Sequence changes at the modelled interface between a minibinder and a DUF1492 domain-containing protein

The target was a DUF1492 domain-containing protein from *Anaerostipes hadrus*, and the sequence used may cover only one domain of it. The binder was a minibinder of 89 residues. All structures and binding outcomes described here were computed; none was measured in a laboratory.

Target sequence: MEDLEIKEIEKKKRSLKRYKKNRALVNRLEEKLNLLDNRITSLRSPKLSDMPRGGTPITTEDLVSDKIELEERIERLKTKGKKLRSEILEEIDTLDEVKHAEILEMFFIDCMNPEDIAEAIPCNIRTVYRLYSEGVRLLTLNEQ

Starting binder sequence: MRYEAEVGRIRLVVEEIGPYRYRMTNYFRKDGLEASRTQEIFPAQPGPLVEAYEENVREIAEEVGGEELLDEEDQAKVLVQVVNQMFFN

In silico complex, binder last:
């Protein structure tokens, strides 16, 4: 019985984390995009430091093609993120008590850690832990 | 898995002893005065763990002669460190 309750709670946590995981991937890819832009800018400079060296060099056109592919992937993930955010908010909004909904939104939409939440409300950190635990337990997931 | 933190006179250890079963032990130590409390817990979430932790703190405080001997900030820091290791990392 407790094993089933624990498994249900873990399932709810996995579902709630979908948006923040997507957001983290987008952030990582945007960092990669910045680095790619810096390489392209360096290759387009007319000074001697731009000259390719050895082997089969990567051309500016190859890097620009990689940039376009990365930009397209980032855009698809942002579109997915908007859908995930809406789905999770709809689930959170079904909670009977506003205090639970607000805590889960701070955790899973605003991606705040418990200490930041305690400061923002404000409240005791123990209250944050209690409301989080109650909110997750009471949450009803949409069809799965 | 074993989660632990120590701040000042206070140490908290939470040790996995089976699937979803943990042994939580609070330790207090000051100038040769020592007290501890141990209980088994089944926390899927941080709220119930905090409740068990506070029960152990109250029992230690009664044994050692008052809550004044248990620094409230240190109690909170120890708890936050262990809870974050278990649930938010």
């Amino acid at each position: 019985m407790e094993d089933l309750e624990i498994k249900e709670i873990e399932k709810k946590k996995r579902s709630l984390k979908r948006y923040k995981k997507n957001r983290a991937l987008v952030n990582r890819l945007e960092e990669k995009l910045n680095l790619l832009d810096n390489r392209i800018t360096s290759l387009r400079s007319p000074k001697l430091s731009d000259m390719p060296r050895g082997g089969t060099p990567i051309t500016t056109e190859d890097l620009v093609s990689d940039k376009i592919e990365l930009e397209e992937r980032i855009e698809r993930l942002k579109t997915k993120g908007k859908k995930l955010r809406s789905e999770i908010l709809e689930e959170i909004d079904t909670l009977d008590e506003v205090k639970h909904a607000e805590i889960l939104e701070m955790f899973f939409i605003d991606c705040m850690n418990p200490e930041d939440i305690a400061e923002a409300i404000p409240c005791n950190i123990r209250t944050v832990y209690r409301l989080y635990s109650e909110g997750v337990r009471l949450l009803t997931l949409n069809e799965q | 898995m074993r989660y632990e933190a120590e701040v000042g006179r206070i140490r908290l250890v939470v040790e996995e002893i089976g699937p979803y079963r943990y042994r939580m032990t609070n330790y207090f130590r000051k100038d040769g005065l020592e007290a501890s409390r141990t209980q088994e817990i089944f926390p899927a979430q941080p709220g119930p763990l905090v409740e068990a932790y506070e029960e152990n703190v109250r029992e230690i405080a009664e044994e050692v002669g008052g809550e004044e001997l248990l620094d409230e900030e240190d109690q909170a820091k120890v708890l936050v460190q262990v809870v974050n290791q278990m649930f938010f990392n």

In the starting model, the binder sat against helical parts of the target. One group of target residues lay near the start of the chain, from Asp3 to Lys13, and another ran from Ile125 to Arg137. Phe107, Pro114 and Glu115 added a further patch. The binder met these surfaces with two helices and several loops. In its loops, Tyr20 and Ala44 rested against target Ile6, and Ala44 also touched Ile9 and made a backbone hydrogen bond to Lys13. Gln45 lay beside Ile9, Lys13, Ser133 and Val136. In the first helix, Pro46 covered Tyr129 and Tyr132, the backbone of Gly47 hydrogen-bonded to Ser133, Val50 touched Arg126 and Tyr129, and Glu54 formed a salt bridge with Arg126. In the second helix, Leu79 touched Arg126, Val80 met Glu115 and Ile125, Val83 met Tyr129, and Asn84 hydrogen-bonded to Glu115 and Tyr129. Near the end of the chain, Phe88 nestled among Phe107, Pro114, Tyr129 and Tyr132. This design served as the first reference, the running best against which each new change was compared.

The first round introduced Gln45Asp in the loop just before the first helix. Gln45 had touched target Ile9, Lys13, Ser133 and Val136, and its side chain had hydrogen-bonded to the backbone of Ser133. The variant was a poorer predicted binder, so the starting design remained the reference. Asp45 kept a hydrogen bond to Ser133 and gained a salt bridge with Arg137, but it no longer touched Ile9, Lys13 or Val136, and binder Asn84 lost its hydrogen bond to Tyr129. A likely reason is that a full negative charge suited this spot less well than a neutral amide, even with an arginine in reach.

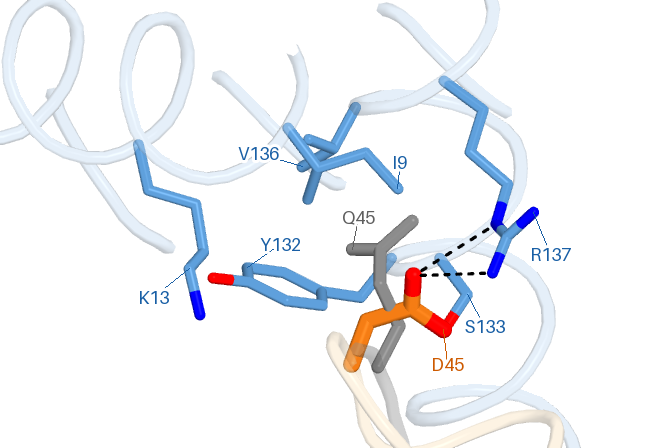
Close-up of Gln45Asp, with the old side chain in gray, the new one in orange and target residues, including Ile9, Ser133 and Arg137, in blue. Each close-up shows one of several predicted models, with close polar atoms joined by dashes; the text goes by what most predictions agree on, which may be fewer bonds.

The second round returned to the starting design and made Leu79Met in the second helix, where Leu79 had rested against target Arg126. Here the modelled interface improved, and the Met79 design became the new reference. Met79 still touched Arg126 and now reached Tyr129 as well, while Val50 lost its contact with Arg126. The longer, flexible and still nonpolar side chain probably helped by covering more of the target surface.

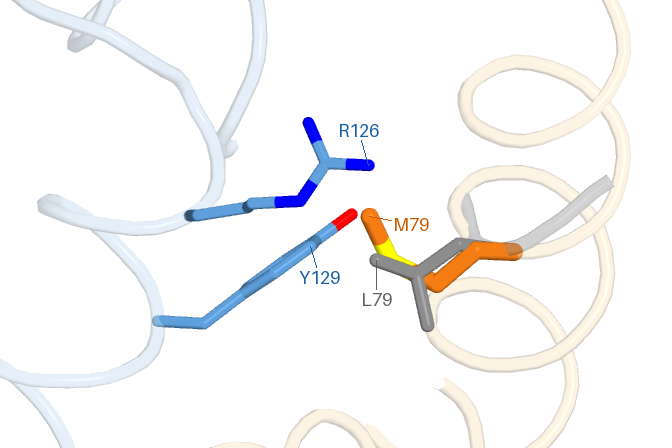
Close-up of Leu79Met beside target residues Arg126 and Tyr129.

In the third round Gln45Asp was tried again, this time alongside Met79. Gln45 had the same partners as before: Ile9, Lys13, Ser133 and Val136, with its side chain bonded to the backbone of Ser133. The modelled interface again deteriorated, and the reference stayed as it was. Asp45 formed the same hydrogen bond to Ser133 and the same salt bridge with Arg137, and again gave up its other neighbours. The repeat suggests that the predicted penalty for the charge did not depend on whether residue 79 was leucine or methionine.

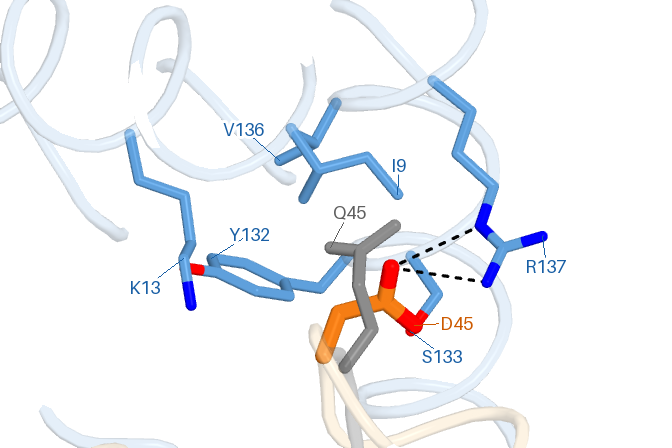
Close-up of Gln45Asp in the Met79 design, with target residues including Ile9, Lys13, Ser133 and Arg137.

The fourth round changed Phe88Ile in the loop near the end of the binder. Phe88 had sat among target Phe107, Pro114, Tyr129 and Tyr132. The change brought a predicted loss and was not carried forward. Ile88 still touched Phe107 and Pro114 but had left both tyrosines. Val50 regained contact with Arg126, whereas Ala44 lost Ile9. Isoleucine is nonpolar but has no aromatic ring, and the missing ring is the probable cause in a pocket lined with aromatic residues.

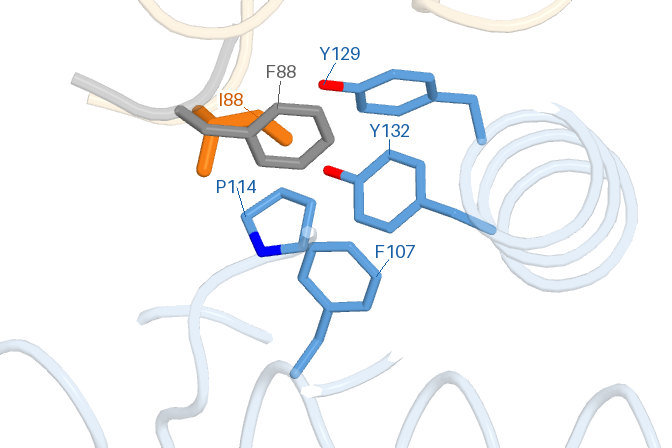
Close-up of Phe88Ile with target residues Phe107, Pro114, Tyr129 and Tyr132.

The fifth round made Arg11Lys, in a strand of the binder where Arg11 had no lasting contact with the target. The predicted outcome was essentially unchanged, and the reference was kept. Lys11 likewise found no partner on the target. Exchanging one positively charged residue for another, away from the interface, would be expected to matter little.

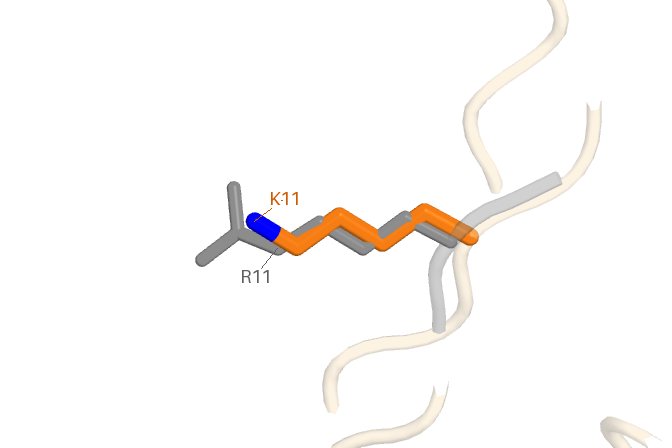
Close-up of Arg11Lys, where no target residue is close enough to be drawn.

The sixth round placed a larger, charged residue in the second helix through Ala76Glu. Ala76 had only grazed target Arg126. Prediction put the variant level with the reference, which therefore stayed in place. Glu76 did form new contacts: it lay against Ile125 and Arg126 and made a salt bridge with Arg126. Arg126 already had an acidic partner in binder Glu54, so a second one may have added little.

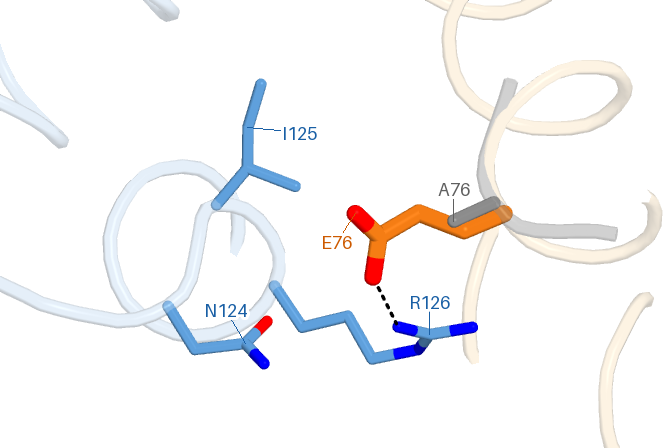
Close-up of Ala76Glu with target residues Asn124, Ile125 and Arg126.

The seventh round came back to position 45 with Gln45His. The glutamine being replaced touched Ile9, Lys13, Ser133 and Val136 and held the backbone of Ser133 through its side chain. The result was a large predicted loss, and the change was dropped. Yet His45 still touched Ile9 and Ser133 and formed a hydrogen bond to Ser133, missing only Lys13 and Val136. The contacts alone do not account for so large a drop; the ring may simply have been a poor fit.

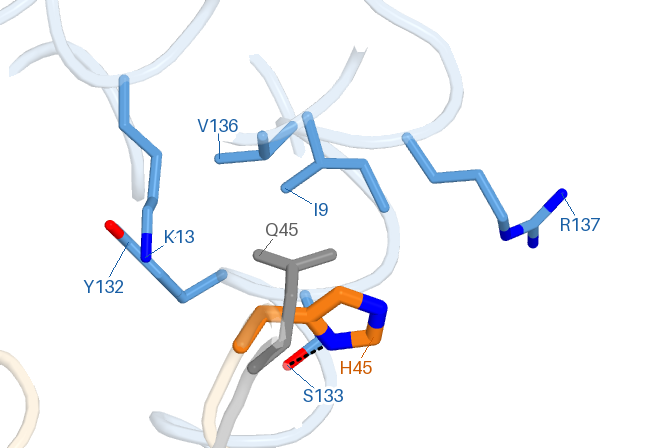
Close-up of Gln45His with target residues including Ile9, Lys13, Ser133 and Val136.

The eighth round made Pro46Ala at the start of the first helix, where Pro46 had lain against target Tyr129 and Tyr132. The modelled interface deteriorated sharply, and proline was retained. Ala46 still touched Tyr129 but no longer Tyr132. The smaller side chain offers less nonpolar surface to the two tyrosines, which probably explains at least part of the loss.

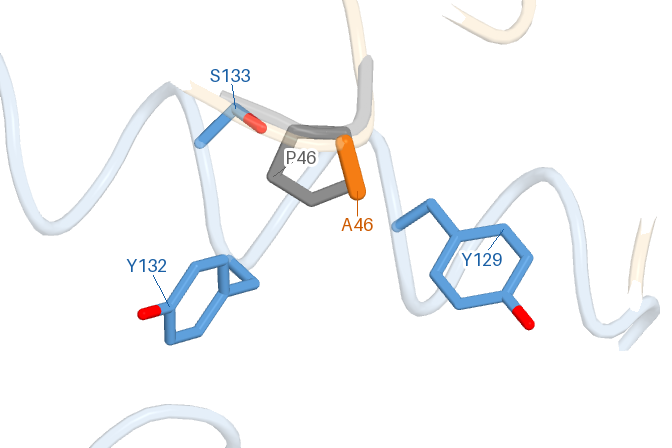
Close-up of Pro46Ala with target residues Tyr129, Tyr132 and Ser133.

In the ninth round the change was Tyr20Val, in a loop facing the early part of the target. In the reference, Tyr20 rested against Ile6 and Glu10. No meaningful predicted difference followed, and the reference was left unchanged. Val20 kept Ile6 but not Glu10. The shared contact with Ile6, which a small nonpolar side chain can also supply, may be the part that counts here.

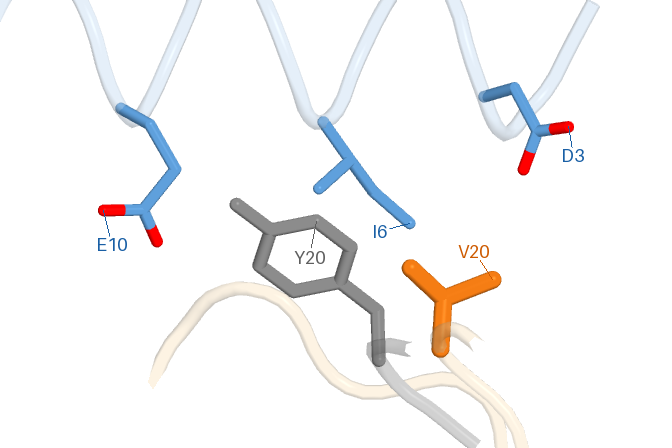
Close-up of Tyr20Val with target residues Asp3, Ile6 and Glu10.

The tenth round swapped a polar residue for a nonpolar one, Asn84Leu, in the second helix. Asn84 had hydrogen-bonded to target Glu115 and Tyr129. The variant was a poorer predicted binder and was set aside. Leu84 made no lasting contact with the target, although Val50 picked up Arg126. Leucine's side chain cannot form hydrogen bonds, so the loss of both is the likeliest reason.

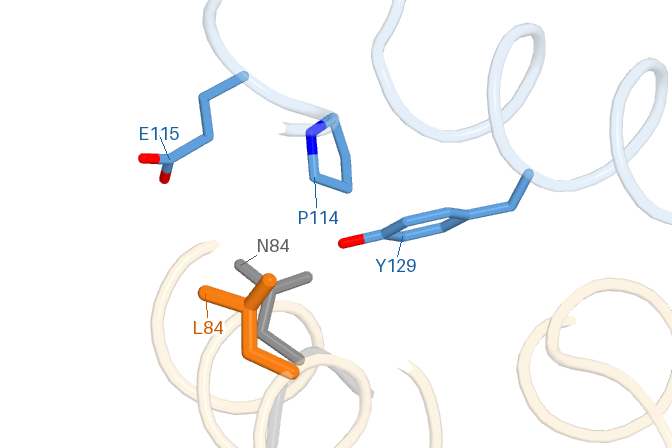
Close-up of Asn84Leu with target residues Pro114, Glu115 and Tyr129.

The eleventh round made Phe42Lys in the loop leading towards the first helix. Phe42 had done little at the interface, just brushing target Met1. This time there was a predicted gain, and the design carrying both Lys42 and Met79 became the reference. Lys42 formed a salt bridge with Asp3 and lay against Ile6. Its positive charge probably suited the acidic residue nearby, where the phenylalanine had found little to cover.

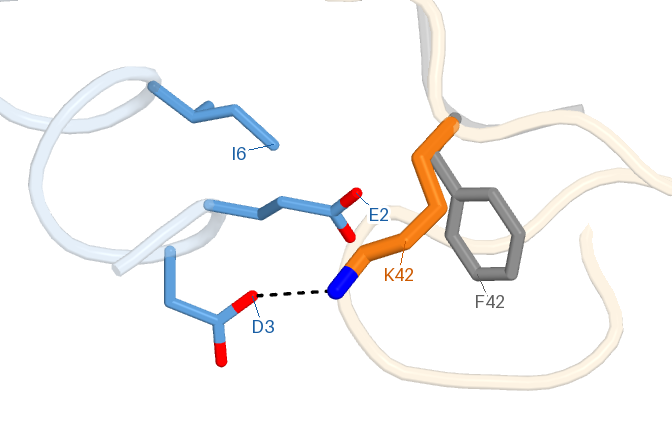
Close-up of Phe42Lys with target residues Glu2, Asp3 and Ile6.

The twelfth round shortened an acidic side chain with Glu54Asp, in the first helix. Glu54 had lain against target Arg126 and formed a salt bridge with it. The variant was predicted to bind about as well as the reference, which was retained. Asp54 kept the salt bridge but not the wider contact, while Val50 moved into touch with Arg126. Keeping the negative charge may have been enough to hold the interface level.

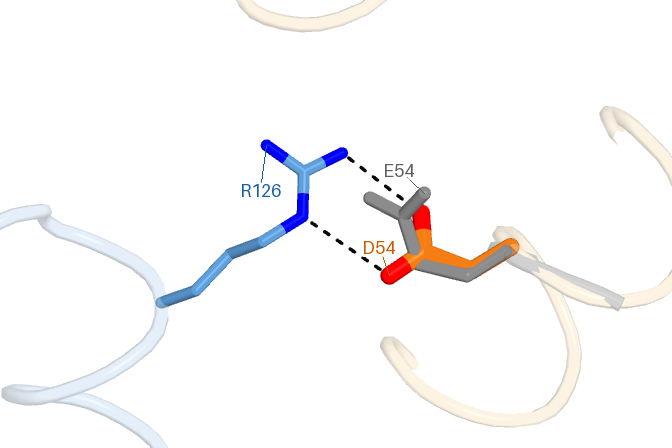
Close-up of Glu54Asp beside target residue Arg126.

The thirteenth round removed the charge at the same position with Glu54Thr, again replacing the contact and salt bridge with Arg126. Once more the prediction barely moved, and glutamate stayed in the reference. Thr54 made a hydrogen bond to Arg126, and Val50 again touched that arginine. Taken with the aspartate variant, this suggests that a polar partner for Arg126 was sufficient and that the charge itself was not essential.

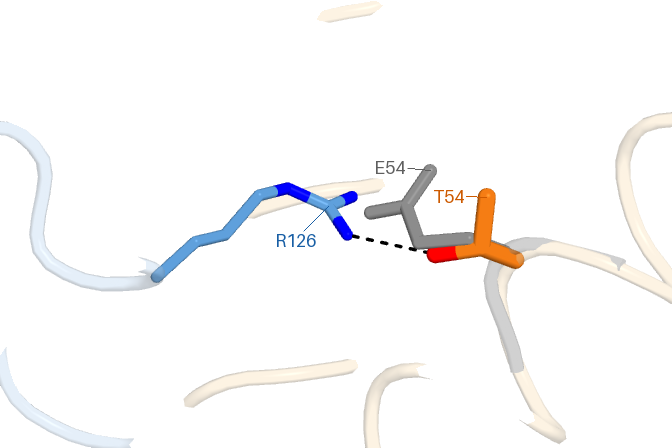
Close-up of Glu54Thr beside target residue Arg126.

The fourteenth round changed Met79Arg in the second helix, where Met79 had rested against target Arg126 and Tyr129. The predicted loss was large, and methionine was kept. Arg79 brought a second positive charge close to Arg126. Val80 also lost Ile125, and Asn84 lost its hydrogen bond to Tyr129. Repulsion between like charges is the probable cause.

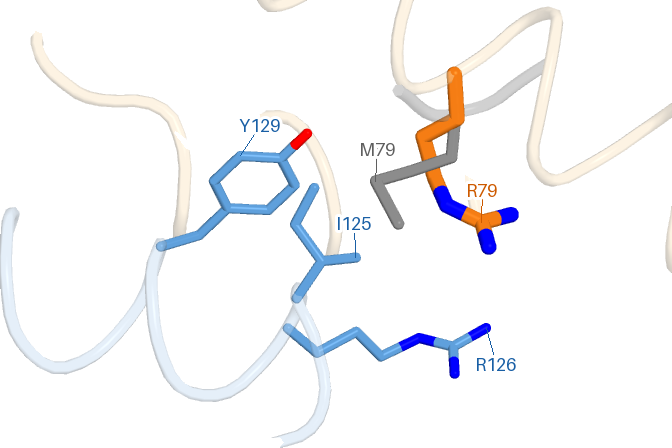
Close-up of Met79Arg with target residues Ile125, Arg126 and Tyr129.

The fifteenth round tested another residue at position 45, Gln45Asn. In the current reference, Gln45 touched Ile9, Ser133 and Val136, and its side chain bonded to the backbone of Ser133. The modelled interface neither improved nor deteriorated appreciably, and glutamine remained. Asn45 touched only Ser133, with no hydrogen bond recorded. It is a shorter side chain carrying the same neutral amide, and that shared chemistry may explain why asparagine was tolerated when aspartate was not.

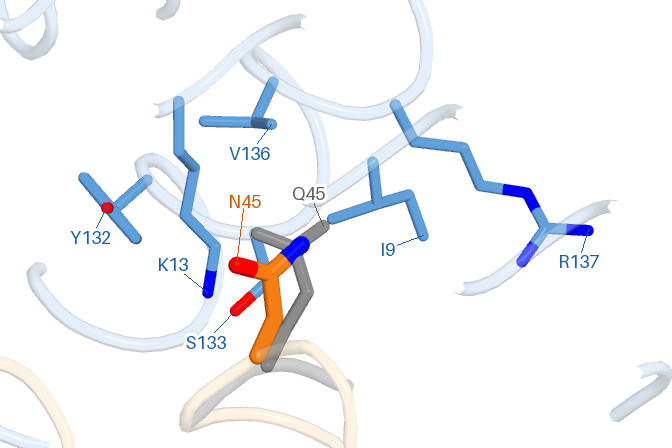
Close-up of Gln45Asn with target residues including Ile9, Lys13, Ser133 and Val136.

The sixteenth round made Phe88Leu, at the position that had lain among Phe107, Pro114, Tyr129 and Tyr132. The variant was a poorer predicted binder, and phenylalanine was kept. Leu88 nevertheless touched all four of the same target residues, while Val80 gained Tyr129 and Asn84 gained Pro114. Since the list of contacts was no shorter, the loss of the aromatic ring is the most plausible explanation, and it fits the isoleucine variant too.

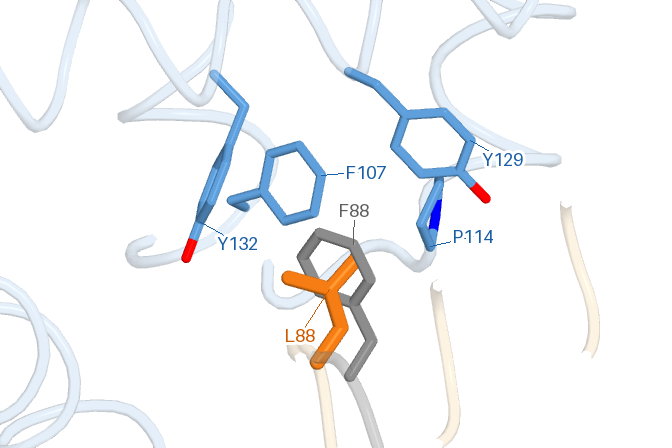
Close-up of Phe88Leu with target residues Phe107, Pro114, Tyr129 and Tyr132.

The best design overall was therefore the one carrying Leu79Met and Phe42Lys. It was a better predicted binder than the starting design, and its modelled interface was confident. Lys42 held its salt bridge with Asp3, Met79 touched both Arg126 and Tyr129, and Phe88 kept all four of its neighbours.

Final binder sequence: MRYEAEVGRIRLVVEEIGPYRYRMTNYFRKDGLEASRTQEIKPAQPGPLVEAYEENVREIAEEVGGEELLDEEDQAKVMVQVVNQMFFN

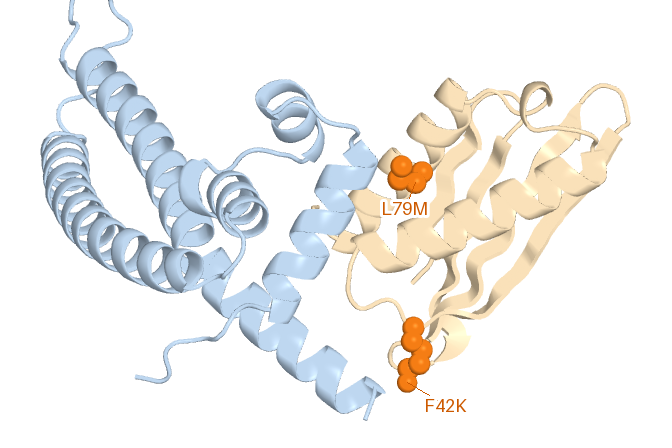
The whole final complex, with the target in pale blue, the binder in pale orange and the side chains that differ from the start shown as orange spheres.

Taken together, the predictions favored a binder that matched a mostly nonpolar and aromatic surface while answering its charges at the edges. Position 88 called for an aromatic side chain among Phe107, Pro114, Tyr129 and Tyr132, since neither isoleucine nor leucine replaced phenylalanine without loss. Position 46 favored proline over alanine against Tyr129 and Tyr132. At position 79, beside Arg126 and Tyr129, a flexible nonpolar side chain was best, methionine being preferred to leucine, and a positive charge was to be avoided.

Polar positions had narrower demands. Position 45, near Ser133, accepted the neutral amides glutamine and asparagine but not aspartate or histidine, although the contacts did not fully explain histidine's failure. Position 84 favored asparagine, which could hydrogen-bond, over leucine, which could not. Position 42 gained from a lysine facing Asp3. Position 54 was more forgiving: glutamate, aspartate and threonine all served opposite Arg126, and an additional acidic residue at position 76 brought no predicted benefit. Position 20 tolerated either tyrosine or valine against Ile6, and position 11, away from the target, accepted either arginine or lysine. The broader lesson is that a new contact, even a salt bridge, did not guarantee a predicted gain: it appeared to help where a side chain had been doing little, as at position 42, and not where it displaced a residue that already suited its surroundings, as at position 45.